The starting design is a nanobody set against a ChrR-like cupin domain-containing protein from Piscirickettsiaceae. Every structure and binding outcome described here is computed, and none has been measured.

Target sequence: MFVIKSEDNEYVESGIDGISQSSLWDNGTNGGTSLVRLKANAYFPSHSHPGWEQAYVLAGTINVGNVTLNKGDYLFAEPGDIHDARALEDTELLVFTEKGIELLENS

Starting nanobody, numbered sequentially along its chain: QVQLVESGGGVVQPGRSLRLSCAASGSIKGIIETGWYRQAPGKQRELVASIYIKLGYENYADSVKGRFTISRDNSKNTMYLQMNSLKPEDTAVYYCYAKQPAPEFSFPGVSKRYWGQGTQVTVSS

Computed backbone of the complex, before any changes:
Amino acid sequence: MFVIKSEDNEYVESGIDGISQSSLWDNGTNGGTSLVRLKANAYFPSHSHPGWEQAYVLAGTINVGNVTLNKGDYLFAEPGDIHDARALEDTELLVFTEKGIELLENS
Amino acid sequence: QVQLVESGGGVVQPGRSLRLSCAASGSIKGIIETGWYRQAPGKQRELVASIYIKLGYENYADSVKGRFTISRDNSKNTMYLQMNSLKPEDTAVYYCYAKQPAPEFSFPGVSKRYWGQGTQVTVSS
Repeated sequence: MFVIKSEDNEYVESGIDGISQSSLWDNGTNGGTSLVRLKANAYFPSHSHPGWEQAYVLAGTINVGNVTLNKGDYLFAEPGDIHDARALEDTELLVFTEKGIELLENS
Repeated sequence: QVQLVESGGGVVQPGRSLRLSCAASGSIKGIIETGWYRQAPGKQRELVASIYIKLGYENYADSVKGRFTISRDNSKNTMYLQMNSLKPEDTAVYYCYAKQPAPEFSFPGVSKRYWGQGTQVTVSS
């Protein structure tokens, strides 16, 4: 058992403007659990999912592909899913992936 | 980024063995996963074998399980695919690959895949 207190979260800025992440757990297959923060209008480009992904909206509103998620909503993405995401307001997600995500070869 | 070079391909009779090598060079740190794909003419590229570096998990396609073995020599930054009991159905171009953290990101969980040039294996009956 290990615990990370919320005041100890360390957010790392991404190479994508307005998106940062705090890594909570590494599962050894490039996946694990993270907190993701997106500023309003931040855009995550299309990416592939080698394994499943679970996301829970802690705050805000986000489009994932063609689906709008609000605070309290849950997303499950199957292996092989490809989607993008755009925050409609400042948004915070709890994200769990089996095998991380992979940038597309031509992107 | 990593650079990968395959060797060891060739033409063999059914039932024989080959060992493929994949030498890694350049930026070799942080490799998450490495392995082999193959592509027969007119078919999609398919996974043959892989290994996750951190925990050593190995995966094999059902069609090669028990016949093929992936291995590594860390001192030479070289990965191997030992192919035993070769069948005509194993005829393909074999590509080694590696996944590394995407250099555009400062946090884990986002990767890019890199490929070698491929080496031809032909099993002729």

CDR3 makes most of the contact. Its G109 and S111 form backbone hydrogen bonds with the target strand running from I101 to L103, while its V110 lies against that strand and its K99 and R113 form salt bridges with target E102. Binder F105 meets target I16, F44 and L103, and binder F107 meets target V12, S14 and Q21. CDR1 and CDR2 cover the target stretch from D26 to N30, where binder K54 pairs with the acidic D26.

Each round makes swaps in the template, the best design so far, and is judged against it. Swaps are kept only when predicted binding improves.

## Round 1: positions 32, 55 and 57

Swapping I to N at position 32, L to Y at 55 and Y to N at 57 sends computed binding sharply down. In the template, these binder residues rest against target N30, G28 and T29, respectively. The variant has no reliable modelled placement, so its contacts are unknown. Two polar amides and a bulkier ring may fit this target loop poorly, but no single swap can be blamed.

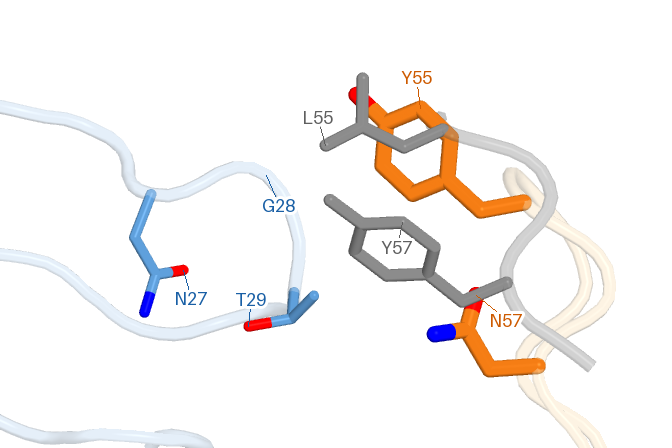
L to Y at 55 and Y to N at 57 near target N27, G28 and T29, with old side chains gray, new ones orange and target residues blue. Dashes in these pictures mark polar contacts in a single prediction; only those that persist from model to model count as bonds in the text.

## Round 2: positions 105 and 111

F to Y at position 105, together with S to T at 111, is predicted to diminish binding. The first swap adds a hydroxyl to a ring in nonpolar surroundings. The second adds a methyl group where the binder pairs with the backbone of target I101 and L103. The complex cannot be modelled with confidence, and this round alone does not separate the two effects.

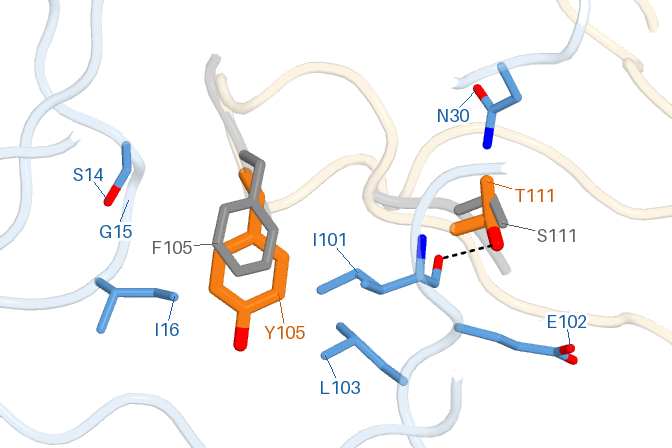
F to Y at 105 and S to T at 111, with target I16, I101 and L103.

## Round 3: position 111

With S to T at position 111 alone, predicted binding is reduced. Again no dependable arrangement emerges, so this swap could account for the loss in round 2. Besides pairing through its backbone, binder S111 hydrogen-bonds through its side chain to the backbone of target I101. Threonine keeps the hydroxyl, but its branch may crowd the strand or turn that hydroxyl away.

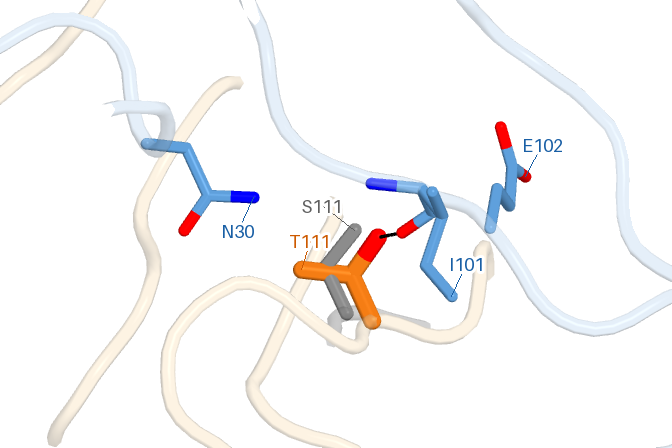
S to T at 111 beside target N30, I101 and E102.

## Round 4: positions 55, 108 and 109

Swapping L to T at position 55, P to S at 108 and G to K at 109 gives a poorer predicted binder. In the template, L55 touches target G28, while the backbones of P108 and G109 bond to target Q21 and I101. How the variant would sit is uncertain. Replacing both proline and glycine could reshape CDR3, and lysine needs far more room than glycine, though neither explanation is tested separately.

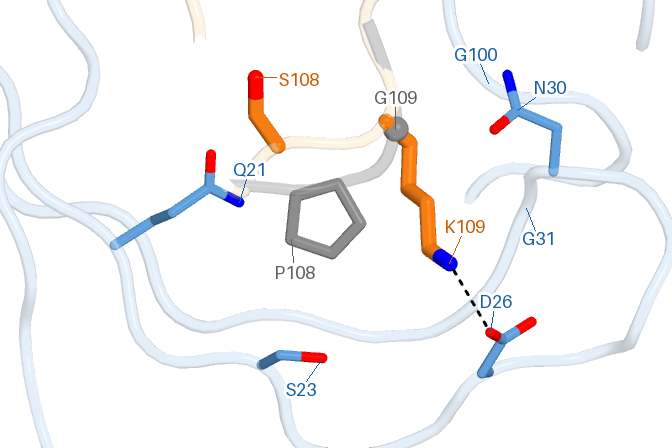
P to S at 108 and G to K at 109, near target Q21, N30 and G100.

## Round 5: positions 57, 106 and 108

Y to I at position 57, S to N at 106 and P to Y at 108 are together predicted to boost binding. Binder Y108 keeps the backbone bond to target Q21 and extends its ring against target D26, N30 and G31, hydrogen-bonding to D26 and the backbone of G31. Tyrosine suits such a polar patch because it offers a broad face tipped with a hydroxyl.

Binder S106 only grazed target V12 and E13, whereas N106 lies against target S14 and pairs with its backbone. Binder I57 has little of the old contact with target T29. Nearby, binder F107 gains target V36 and F44, binder F105 gives up F44, and the binder's G109 backbone bonds to target N30. The contacts suggest Y108 as the main contributor, although it is not tested alone. All three swaps enter the template.

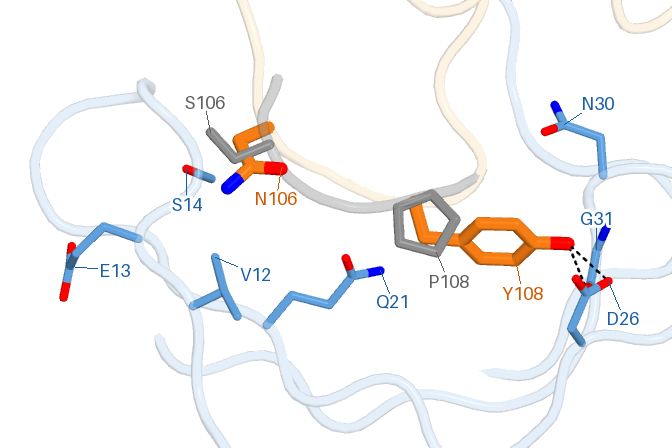
S to N at 106 and P to Y at 108, with target S14, Q21, D26, N30 and G31.

## Round 6: positions 109, 111 and 113

Computed binding drops steeply with G to T at position 109, S to Q at 111 and R to V at 113. All three binder positions face the target strand from I101 to L103. The swaps enlarge the small residues that pair with its backbone and remove the charge that complemented target E102. With no trustworthy model of the complex, crowding and lost attraction both remain plausible causes.

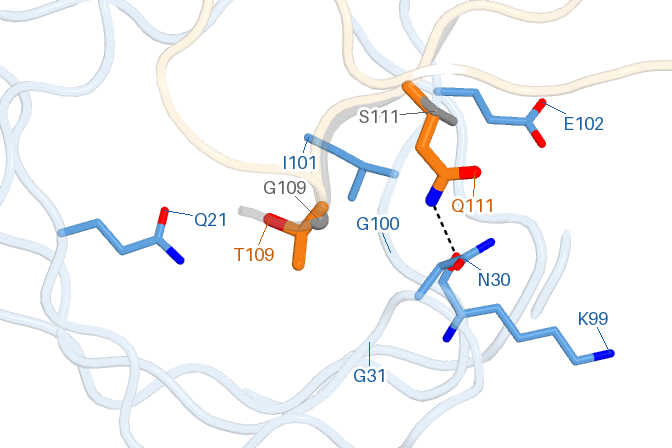
G to T at 109 and S to Q at 111, near target N30, I101 and E102.

## Round 7: position 32

Shortening I to V at position 32 makes computed binding go down. Valine still touches target N30, but the backbone of binder G109 loses its hydrogen bond to that residue. The extra carbon of isoleucine may help hold N30 where CDR3 can reach it.

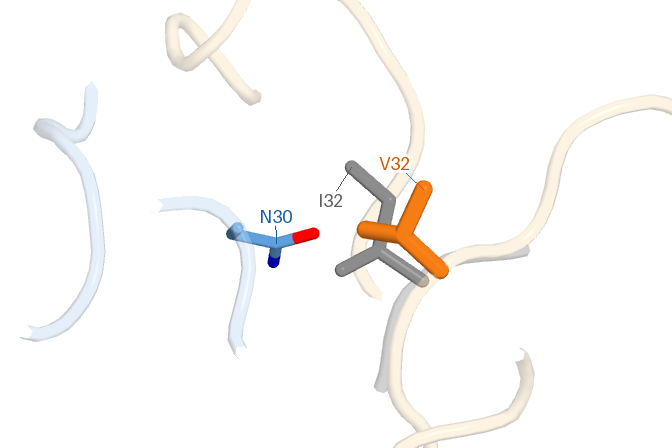
I to V at 32 next to target N30.

## Round 8: positions 106, 107 and 111

N to S at position 106, F to T at 107 and S to E at 111 yield a much poorer predicted binder. The template's F107 sits among target S14, I19, Q21, V36 and F44, a largely nonpolar site that threonine would struggle to fill. Glutamate at binder position 111 would bring bulk and negative charge near target E102. These are inferences from the template, since the variant cannot be placed reliably.

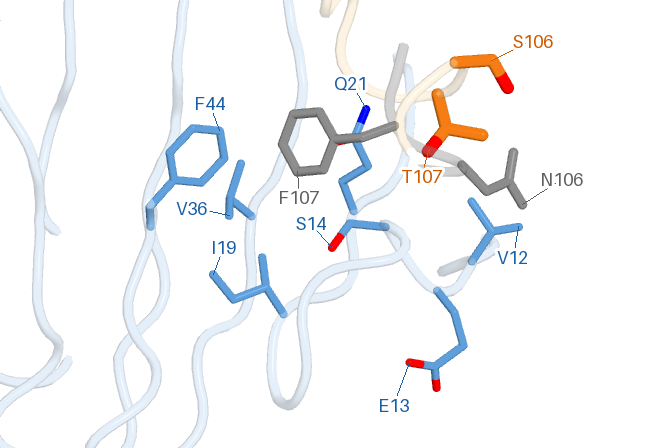
N to S at 106 and F to T at 107, with target S14, I19, Q21, V36 and F44.

## Round 9: position 106

After N to S at position 106 alone, predicted binding is essentially unchanged. Serine loses the snug contact with target S14 but keeps the backbone hydrogen bond, so the asparagine side chain seems to add little. This points to the other swaps for both the gain in round 5 and the loss in round 8. The template keeps N106.

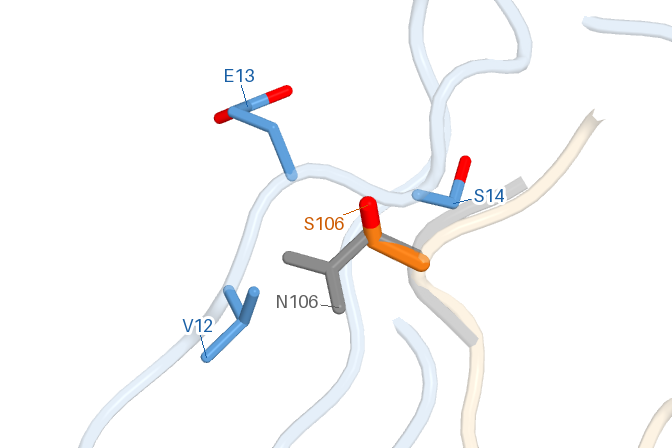
N to S at 106 beside target V12, E13 and S14.

## Round 10: positions 105 and 106

Predicted binding is reduced by F to L at position 105 combined with N to G at 106. Binder L105 keeps target I16 and trades target L103 for F44. Binder G106 only brushes the target loop and, unlike serine in round 9, loses the backbone bond to S14, perhaps because glycine is more flexible. Binder F107 also loses target V36, and binder W115 loses a hydrogen bond to target E105. Either swap could be responsible.

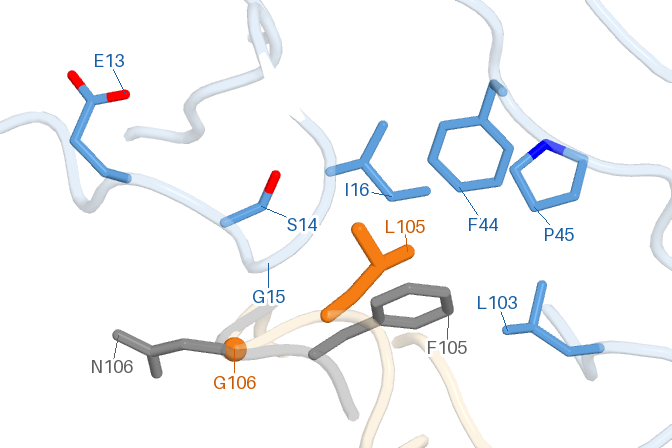
F to L at 105 and N to G at 106, with target S14, I16, F44 and L103.

## Round 11: positions 55, 105 and 113

With L to N at position 55, F to Y at 105 and R to Y at 113, computed binding goes down. Binder N55 stays against target G28 and adds a hydrogen bond to its backbone, while binder Y105 preserves the contacts with target I16 and L103. Binder Y113 still touches target E102 but cannot form a salt bridge, and the bond from binder W115 to target E105 disappears. Losing arginine's charge is a plausible cause, though it is not isolated.

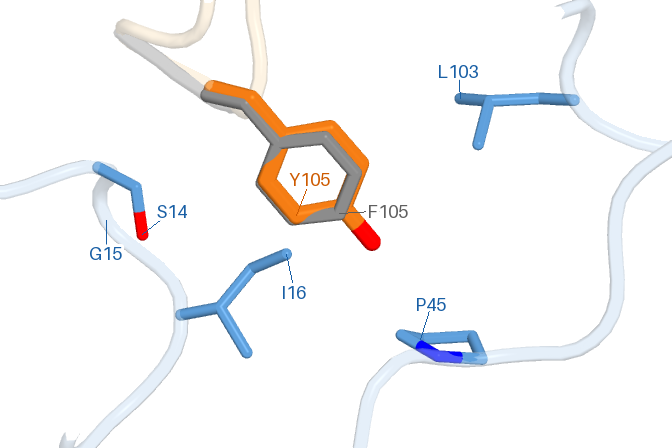
F to Y at 105 near target G15, I16 and L103.

## Round 12: position 110

Predicted binding is improved by V to L at position 110. Leucine meets the same target residues, I101 and L103, and its greater reach probably covers these nonpolar side chains more fully. Binder F105 gains contact with target G15. Binder A102 leaves target L103 and binder W115 loses its bond to target E105, so neither contact appears essential. L110 joins the template.

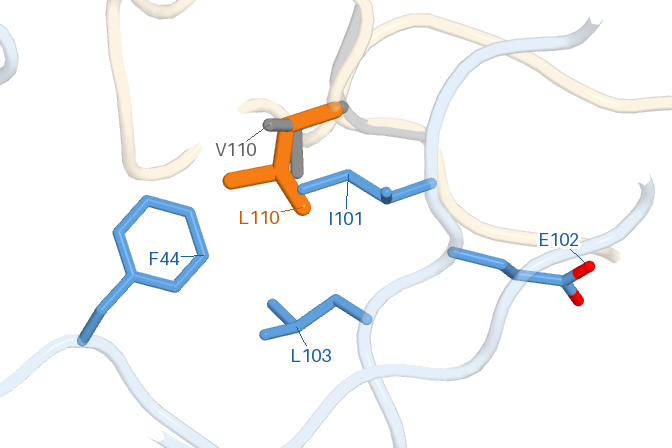
V to L at 110 with target F44, I101 and L103.

## Round 13: positions 52 and 105

Y to D at position 52 and F to L at 105 are predicted to diminish binding. Binder Y52 leaned on target T29, but D52 makes no lasting contact. Its CDR2 neighbours also let go: K54 loses the salt bridge to target D26, and L55 leaves target G28. Binder N106 shifts its close contact from target S14 to V12. Binder L105 touches target G15 and I16 but, as in round 10, misses L103. Both lost rings may matter.

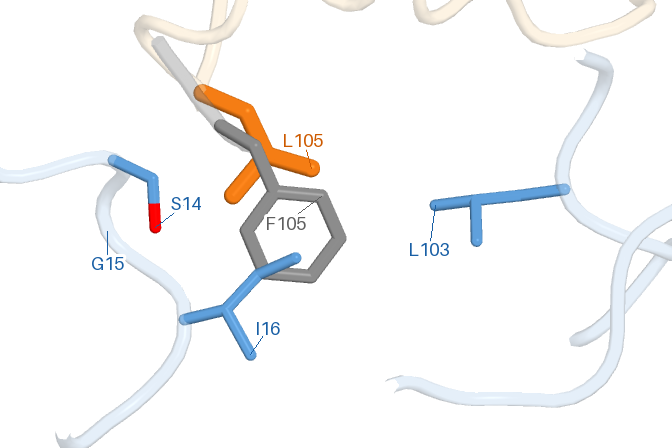
F to L at 105 near target G15, I16 and L103.

## Round 14: positions 52 and 108

Swapping Y to H at position 52 and Y to T at 108 produces a poorer predicted binder. Binder H52 only skims target G28 and T29, and binder K54 again loses target D26, suggesting that Y52 helps position CDR2. Binder T108 keeps the backbone bond to target Q21 and touches target S23, but gives up tyrosine's contacts with D26, N30 and G31. The loss cannot be divided between the swaps.

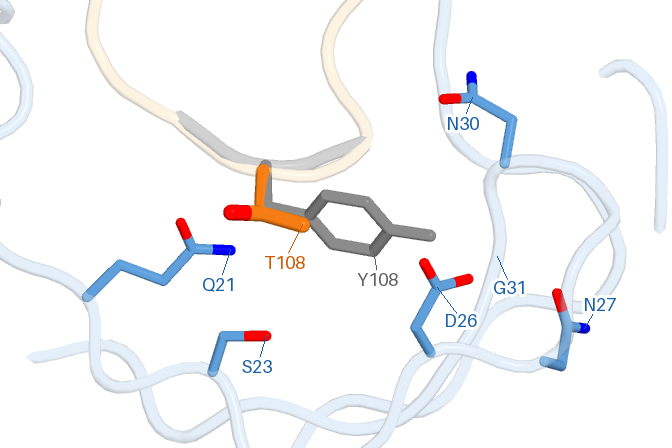
Y to T at 108 with target Q21, S23, D26, N30 and G31.

## Round 15: position 107

F to V at position 107 lowers computed binding. Valine retains target S14 and F44 but no longer reaches Q21 or V36. Binder Y108 also loses target N30, while binder L110 picks up target E102. Since valine is nonpolar too, the site seems to need the size or flat shape of the ring.

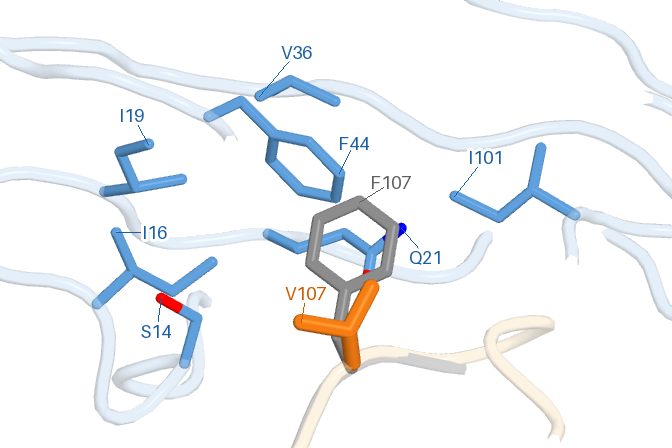
F to V at 107 among target S14, Q21, V36 and F44.

## Round 16: positions 99 and 105

K to T at position 99, paired with F to Y at 105, makes computed binding go up. Binder T99 gives up the salt bridge to target E102 and hardly meets it. Binder Y105 touches target G15, I16 and L103, just as phenylalanine did. Binder I57 settles against target T29, while binder E33 comes close to target E102, normally an unfavorable meeting of like charges. These contacts do not readily explain the gain, and neither swap can take sole credit. They do suggest that the losses in rounds 2 and 11 came from the swaps accompanying Y105. Both swaps are kept.

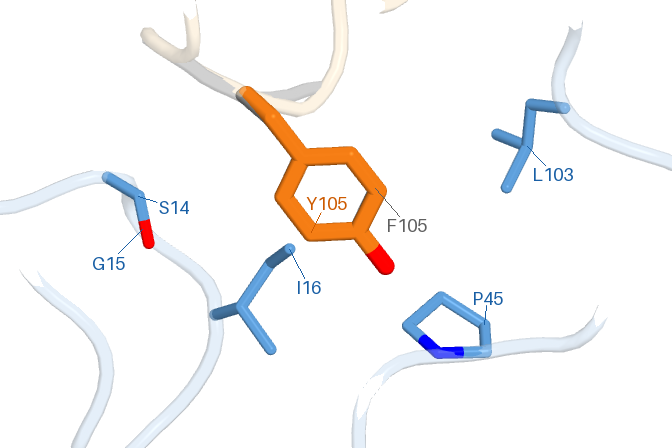
F to Y at 105 beside target G15, I16 and L103.

## The final design

The round 16 variant is the best overall, with a confidently modelled interface and much better predicted binding than the start. It carries I57, T99, Y105, N106, Y108 and L110.

Final nanobody: QVQLVESGGGVVQPGRSLRLSCAASGSIKGIIETGWYRQAPGKQRELVASIYIKLGIENYADSVKGRFTISRDNSKNTMYLQMNSLKPEDTAVYYCYATQPAPEYNFYGLSKRYWGQGTQVTVSS

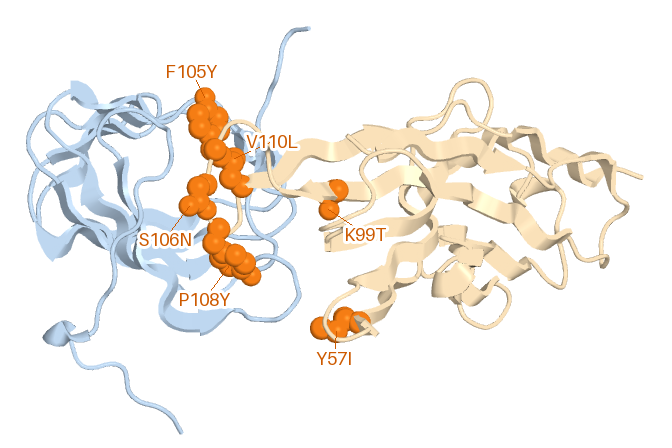
The whole final complex, with the target pale blue, the binder pale orange and side chains that differ from the start as orange spheres.

## What this target wants

The predictions favor a CDR3 that pairs with the backbone of target I101 and L103 through small residues, G109 and S111, with L110 covering the nonpolar side chains. They also favor aromatic residues nearby in the binder: F or Y at 105 against target I16 and L103, F at 107 against target V36 and F44, and Y at 108 reaching target D26 and G31. Binder position 106 accepts N or S, both of which keep the backbone bond to target S14.

Around this core, the favored designs retain binder R113 opposite target E102, and binder I32, Y52 and K54 along the target stretch from D26 to N30. The salt bridge from binder K99 appears dispensable.

The clearest things to avoid, each predicted to weaken binding on its own, are threonine at binder position 111 and valine at 32 or 107. Enlarging G109, removing the charge at 113 and replacing the aromatic residue at 52, 105 or 108 with a smaller one also look unfavorable, though that evidence comes only from combined swaps.